# Substitutions in a minibinder against a DsrE family protein

The target is a DsrE family protein from Actinomycetota.

Target sequence: MVVRRIVFVLNRAGTSESTATALELIERLLAGGHRVSVFAHDDAVTLSAGDGESARIVASLLRRGVHGAALDWVVERPAADALGVADRQAPGVIPGDHADLWAFIRHADVVLTPDGGA

Starting binder sequence: DLHIPNIPVVREILLYLLRRERKKGAVQNWTITIFLHDDHHDDHHDDHHDDHHERFVKDLKDVKRYFDQ

Predicted starting complex, target first:
């Protein structure tokens, strides 16, 4: 099995169907032994924040990744600040910026962007 | 000419997204960018600048049309 690097660029909150699809796919890819990196911006910075269902899922995914550092989850700091969730992020979530996104893309095998065209 | 590479993880991702679309009755627009990393050739190849040998960018609706042929 060849370990691949998959990047998700997420922009919608946990109520979006595309976000639900992304979270399930992330779990499947991690279970398959691949490495996943998430860059969350816009409303997606709320996915990993607070005590809602999506935040519990993100926390669970981060715990699963501990043994190989298989999951990176970065939230764009200005968006998290603007939405008031910067200090409510699940353990292991990293505040970051576009430099982190470019680092993810530079090493990616696949980049997935839901709602990328409309 | 845009082809879907024969990489197992890519196939798994695309089939999952297409199956999800069928259950929900509408395709969400996903952009899928695939970089072929050929740097695992441990032969004495000189790598080219920008070492993603091929890049494929697809909207999911175009991929669905391909698989429905």
């Amino acid at each position: 099995m060849v370990v691949r690097r998959i990047v998700f660029v997420l922009n919608r909150a946990g109520t979006s169907e595309s976000t639900a699809t992304a979270l399930e796919l992330i779990e499947r890819l991690l279970a398959g032994g691949h490495r996943v990196s998430v860059f969350a911006h816009d409303d997606a910075v709320t996915l990993s924040a607070g005590d809602g269902e999506s935040a519990r899922i993100v926390a669970s995914l981060l715990r699963r990744g501990v043994h190989g550092a298989a999951l990176d989850w970065v939230v764009e700091r200005p968006a998290a600040d603007a939405l008031g969730v910067a200090d409510r992020q699940a353990p292991g979530v990293i505040p970051g910026d576009h430099a982190d996104l470019w680092a993810f893309i530079r090493h990616a095998d696949v980049v997935l962007t839901p709602d990328g065209g409309a | 000419d845009l082809h879907i590479p024969n990489i197992p993880v890519v196939r798994e991702i695309l089939l999952y997204l297409l199956r999800r679309e069928r259950k929900k009755g509408a395709v969400q627009n996903w952009t899928i960018t695939i970089f072929l990393h050929d740097d695992h050739h441990d032969d004495h190849h000189d790598d080219h600048h920008d070492d993603h040998h091929e890049r494929f960018v697809k909207d999911l609706k175009d991929v669905k049309r391909y698989f429905d042929q």

All structures and outcomes here are model predictions, plausible but not verified by experiment.

## 1. K24D + I32Y

The K24D + I32Y variant was inferior by the score, so the starting design remained the current lead. Binder Lys24 had formed a salt bridge with target Glu17, while Ile32, on the binder's first strand, lay against target Leu112. The variant could not be placed reliably. Aspartate may have repelled Glu17, or tyrosine may have crowded the strand.

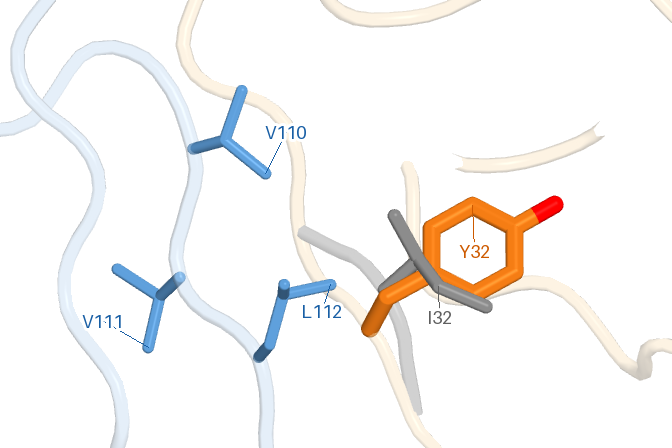
I32Y near target Val110, Val111 and Leu112, with the old side chain gray, the new one orange and target residues blue. Only one of the repeated predictions is pictured each time, with dashes for its possible hydrogen bonds; the text counts only contacts that most of the models share.

## 2. R19D + T33M + I34K

By the score, R19D + T33M + I34K was far inferior and was discarded. Binder Arg19 had sat near the like-charged target Arg28, Thr33 had made a backbone hydrogen bond with target Val111, and Ile34 had grazed target Asp109. Both new charges looked complementary, yet no dependable pose emerged, and the old contacts did not explain why.

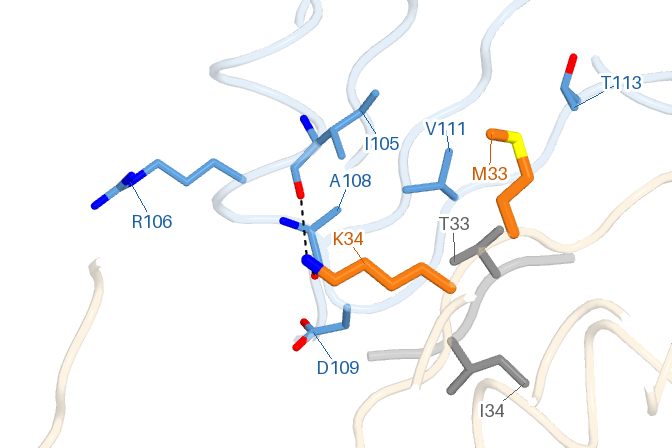
T33M and I34K near target Asp109, Val111 and Thr113.

## 3. I13M + R20L + A26V

Combining I13M + R20L + A26V gave an inferior variant. In the binder's first helix, Met13 kept isoleucine's contacts with target Leu25, Leu29 and Leu112 but lost Ile6. Leu20 still touched target Thr21, without arginine's hydrogen bond to it or salt bridges to Glu17 and Glu24. A new contact between binder loop residue Val26 and target Glu17 apparently did not compensate.

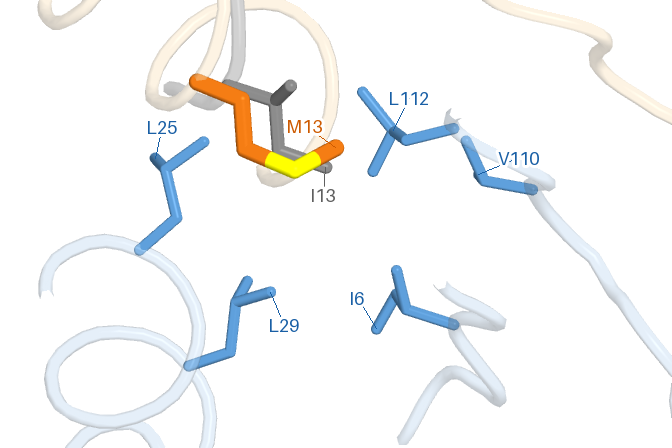
I13M among target Ile6, Leu25, Leu29 and Leu112.

## 4. V9A + R20L

V9A + R20L proved inferior to the current lead. Binder Ala9 touched target Arg4 and His34, as valine had. Leu20 again gave up arginine's polar contacts, and binder Tyr16 lost its hydrogen bond to target Glu24. A nonpolar side chain may have suited this charged stretch of target helix poorly, although the smaller alanine could also have contributed.

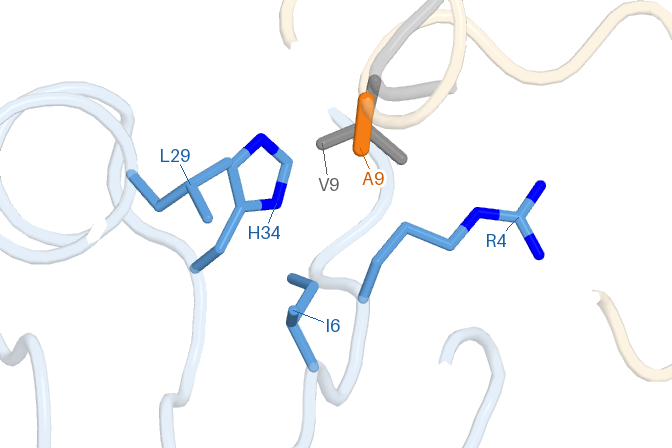
V9A near target Arg4 and His34.

## 5. T31N + F35R

The score judged T31N + F35R inferior, and the starting design stayed. Both binder strand positions kept their backbone hydrogen bonds, to target Thr113 and Asp109 respectively. Arg35 bonded to the backbone of target Ile105 and touched Ala108, but lost phenylalanine's contact with Val111. That nonpolar contact may have mattered, or asparagine, a poor strand former, may have weakened the pairing.

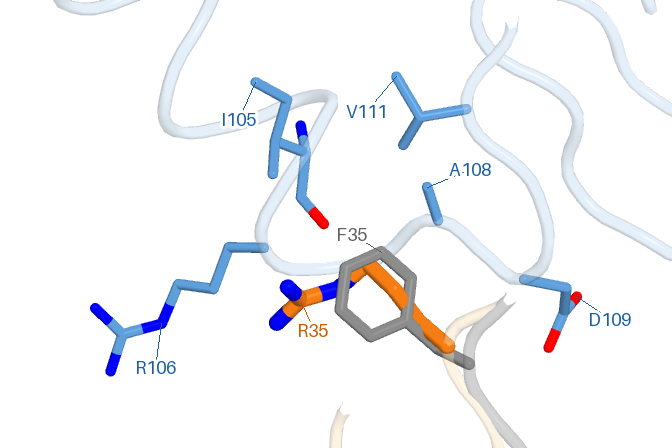
F35R near target Ile105, Ala108, Asp109 and Val111.

## 6. I7Y

I7Y left the score essentially unchanged and was not adopted. In a binder loop, tyrosine rested against target Arg4, which isoleucine had only brushed. Elsewhere, binder Lys24 lost its salt bridge to target Glu17, and Ile13 lost contact with target Ile6. The larger ring brought no net benefit.

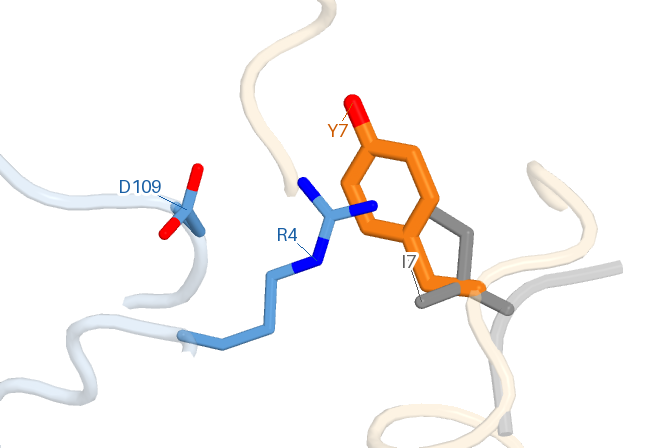
I7Y near target Arg4 and Asp109.

## 7. I7A + Y16R + H37M

With I7A + Y16R + H37M, the design became far inferior. Binder Tyr16 had hydrogen-bonded to target Glu24 and lain against Leu25 and Arg28. Binder His37 had bonded to the backbone of target Ala108, while Ile7 contributed little. The new pose was uncertain, but replacing a ring with a positive charge beside Arg28 was one plausible cause.

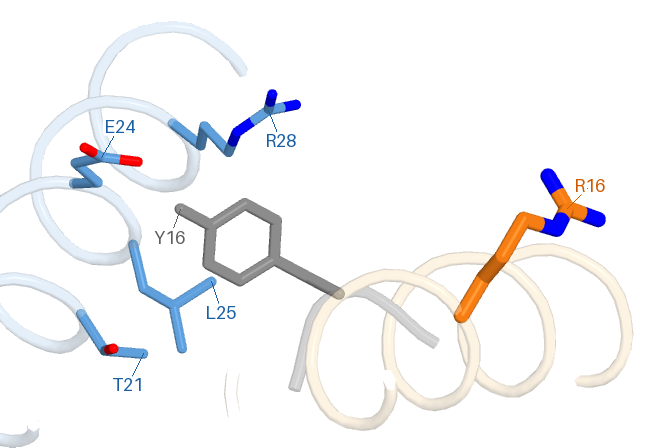
Y16R near target Glu24, Leu25 and Arg28, with the variant laid onto the earlier design's pose.

## 8. T33I

T33I came out about level with the current lead, which was retained. Binder Ile33 preserved the backbone hydrogen bond to target Val111 and added side-chain packing against it. Branched, nonpolar isoleucine generally suits a strand, but the added contact made no clear difference here.

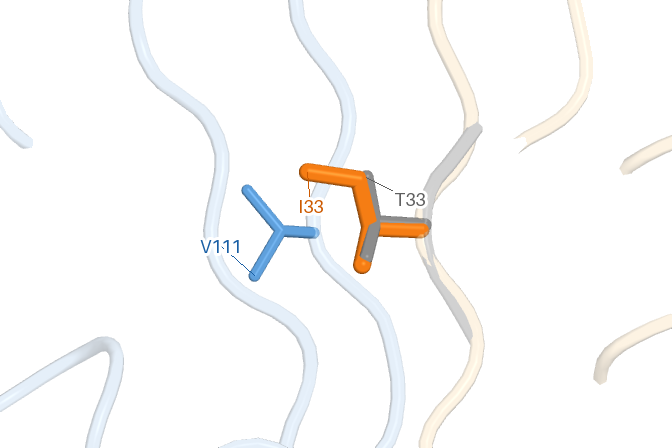
T33I beside target Val111.

## 9. V9I + I13M + A26V

The V9I + I13M + A26V variant ranked as inferior. Binder Val9 had touched target Arg4 and His34, Ile13 had occupied the nonpolar patch around target Leu25, and Ala26 had lacked a lasting contact. No trustworthy pose resulted. I13M and A26V had now appeared together in two inferior variants, so their effects could not be separated.

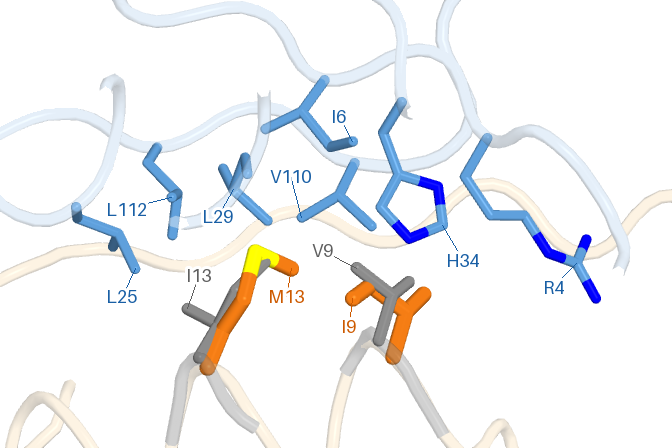
I13M and V9I near target Arg4, Leu25, Leu29 and His34.

## 10. T31V

The score barely distinguished T31V from the current lead, and it was not kept. Binder Val31 maintained the backbone hydrogen bond to target Thr113 and touched Asp115. Neighbouring binder Trp30 gained target Ser18 and Thr113 but lost Phe8. Valine resembles threonine in shape, so the hydroxyl appeared dispensable.

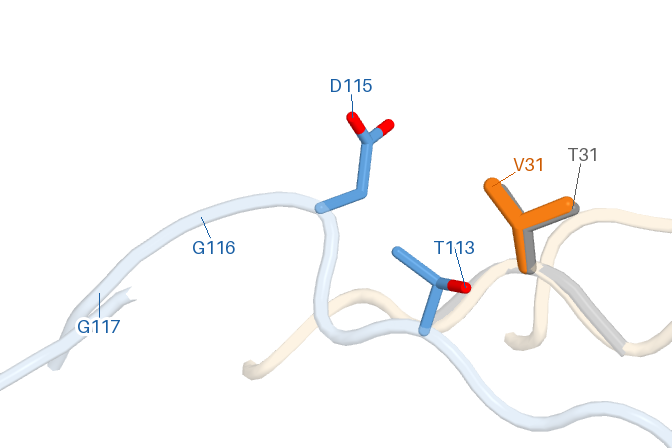
T31V near target Thr113 and Asp115.

## 11. V10I + R20E + T31L

V10I + R20E + T31L was neither superior nor inferior, leaving the current lead in place. Binder Ile10 made fuller contact with target Val110, and Leu31 reached target Gly116 while keeping its backbone bond. Binder Glu20 touched target Thr21 but exchanged arginine's salt bridges for a like-charge approach to Glu24. Either the added packing offset this, or those bridges were not essential.

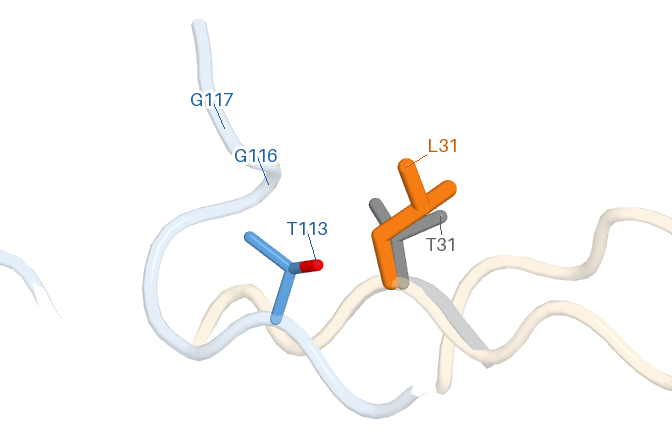
T31L near target Thr113, Gly116 and Gly117.

## 12. K24V + V27T

K24V + V27T was superior by the score and became the current lead. Binder Val24 still touched target Glu17, without lysine's salt bridge. Loop residue Thr27 just reached target Ala118, where valine had made no stable contact. Binder Trp30 extended its packing to target Ser18 and Thr113, but that had also happened in variants that were not superior, so the contacts left the gain largely unexplained.

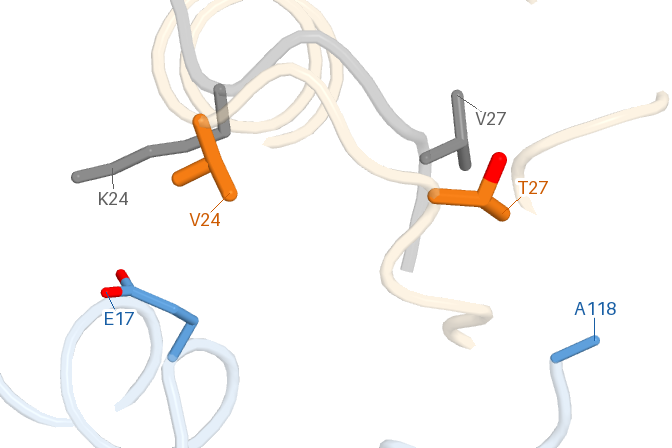
K24V and V27T near target Glu17 and Ala118.

## 13. R20L + R22K + T33V

Adding R20L + R22K + T33V made the new lead far inferior, and these substitutions were dropped. Binder Leu20 again retained only its packing on target Thr21. Lys22, like arginine before it, had no lasting target contact, and Val33 kept the backbone bond to target Val111. Leucine at position 20 was a recurring suspect, though it was never tried alone.

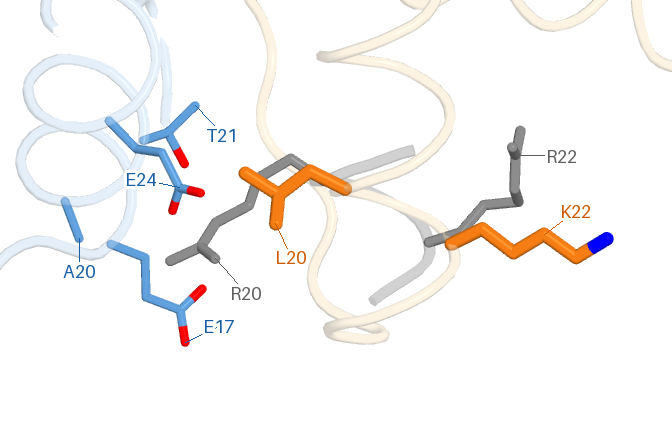
R20L and R22K near target Glu17, Thr21 and Glu24.

## 14. L17F + I32V + F35V

L17F + I32V + F35V was likewise far inferior. Binder Phe17 added target Thr21 to leucine's contact with Leu25, and Val32 still met target Leu112. Val35 remained against target Asp109 but lost Ile105, Ala108 and Val111, all touched by phenylalanine in the current lead. Uncovering that nonpolar patch was the most visible cost and may have driven the decline.

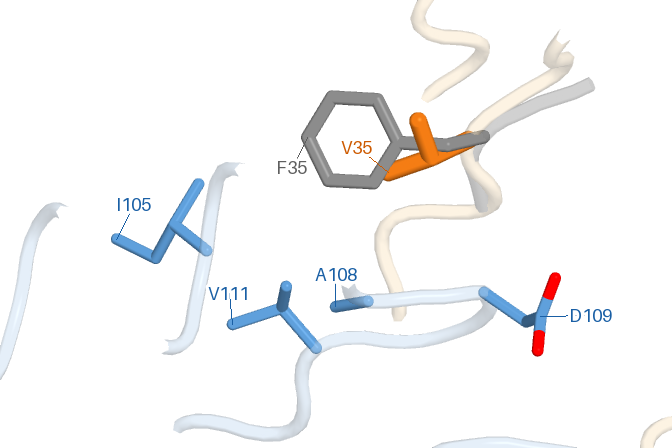
F35V near target Ile105, Ala108, Asp109 and Val111.

## 15. V9S + W30L + I32W

By the score, V9S + W30L + I32W fell far below the current lead. Binder Trp30 had bridged the target's helix and strands, touching Phe8, Ser18, Thr21, Ala22, Leu112, Thr113 and Pro114. No reliable placement was found for the variant. Leucine probably could not fill that site, although tryptophan may also have crowded target Leu112, and serine removed nonpolar surface facing target Arg4 and His34.

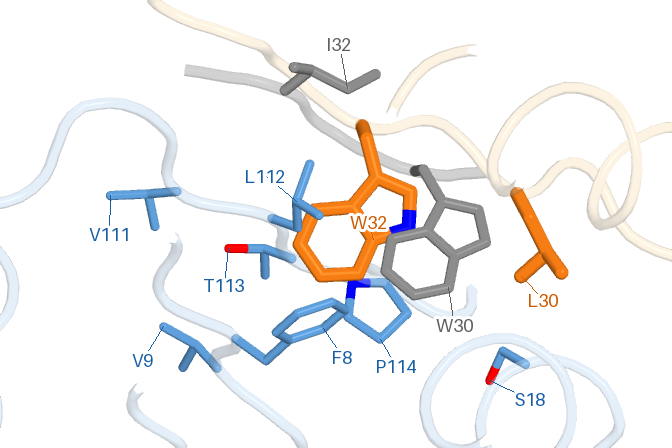
I32W and W30L near target Phe8, Ser18, Leu112 and Pro114, with the variant laid onto the earlier design's pose.

## 16. R20E + E21F + T33I

R20E + E21F + T33I was far superior and took over as the current lead. Binder Glu21 had made no lasting contact, whereas Phe21 settled against target Thr21, Leu25 and Leu112. The pose shifted, and binder Glu20 formed a salt bridge with target Arg28, replacing arginine's bridges to Glu17 and Glu24. Binder Ile33 again packed against target Val111.

The binder's helix found other new partners: Tyr16 reached target Leu29 and hydrogen-bonded to His34, while Ile13 met target Arg4 and Val9 lost its contacts. R20E and T33I had each appeared in a level variant, suggesting that the new ring promoted the shift, but no variant isolated it.

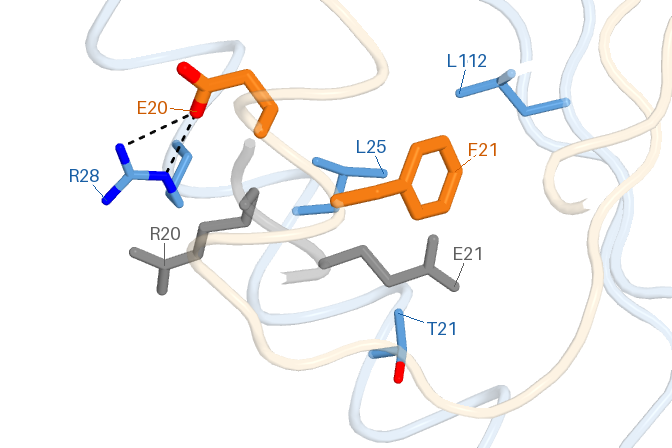
R20E and E21F near target Thr21, Leu25, Arg28 and Leu112, with the old binder laid onto the new pose.

## 17. K58F

K58F yielded a superior variant and was carried forward. Position 58 lay on the binder's second strand, and neither lysine nor phenylalanine consistently touched the target. The contacts therefore offered no explanation, although an effect on the binder's own fold was possible.

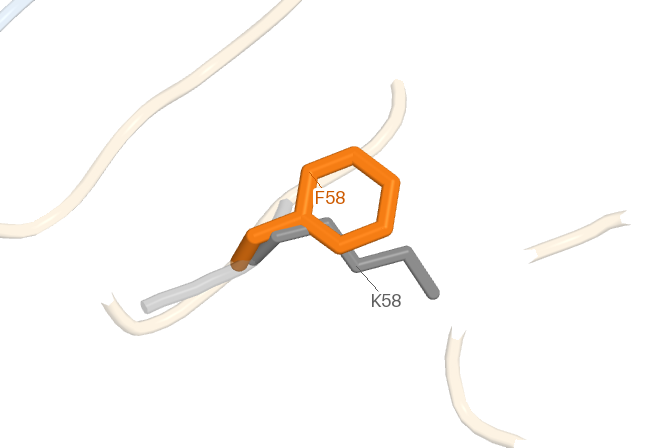
K58F, with no target residue close enough to be drawn.

## What the predictions favor

The best design carried R20E + E21F + K24V + V27T + T33I + K58F. It was far superior to the start by the score, and its interface was predicted with confidence.

Final binder sequence: DLHIPNIPVVREILLYLLREFRKVGATQNWTIIIFLHDDHHDDHHDDHHDDHHERFVFDLKDVKRYFDQ

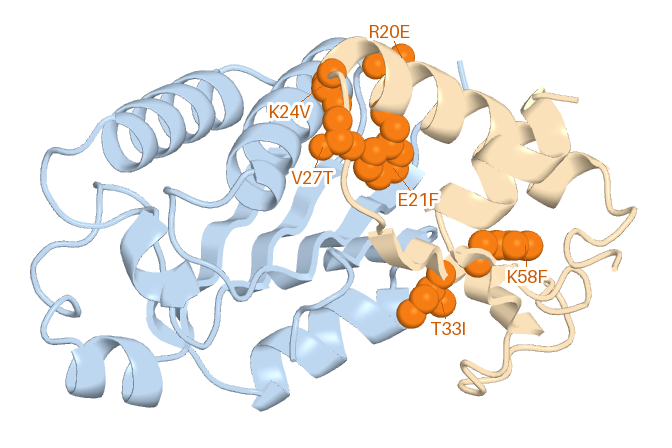
The final complex, with the target pale blue, the binder pale orange and side chains that differ from the start as orange spheres.

The predictions favor a binder strand whose backbone pairs with target Asp115, Thr113, Val111 and Asp109 through binder positions 29, 31, 33 and 35. They favor a large aromatic at 30 between the target's helix and strands, isoleucine at 32 against target Leu112, and phenylalanine at 35 over target Ile105, Ala108 and Val111. Position 31 tolerates valine or leucine, and isoleucine suits 33.

On the binder's helix, they favor an aromatic at 21 against target Leu25 and Leu112, an acid at 20 facing target Arg28 in the shifted pose, and tyrosine at 16 by target Leu29 and His34. In that pose, binder Val24 rests against target Glu24 and Arg28, Thr27 hydrogen-bonds to target Glu17, and Asp51 forms a salt bridge with target Arg106.

Although the evidence comes from combined substitutions, the predictions argue against leucine at binder position 20, arginine at 16, resizing Ile32, and replacing the rings at 30 and 35.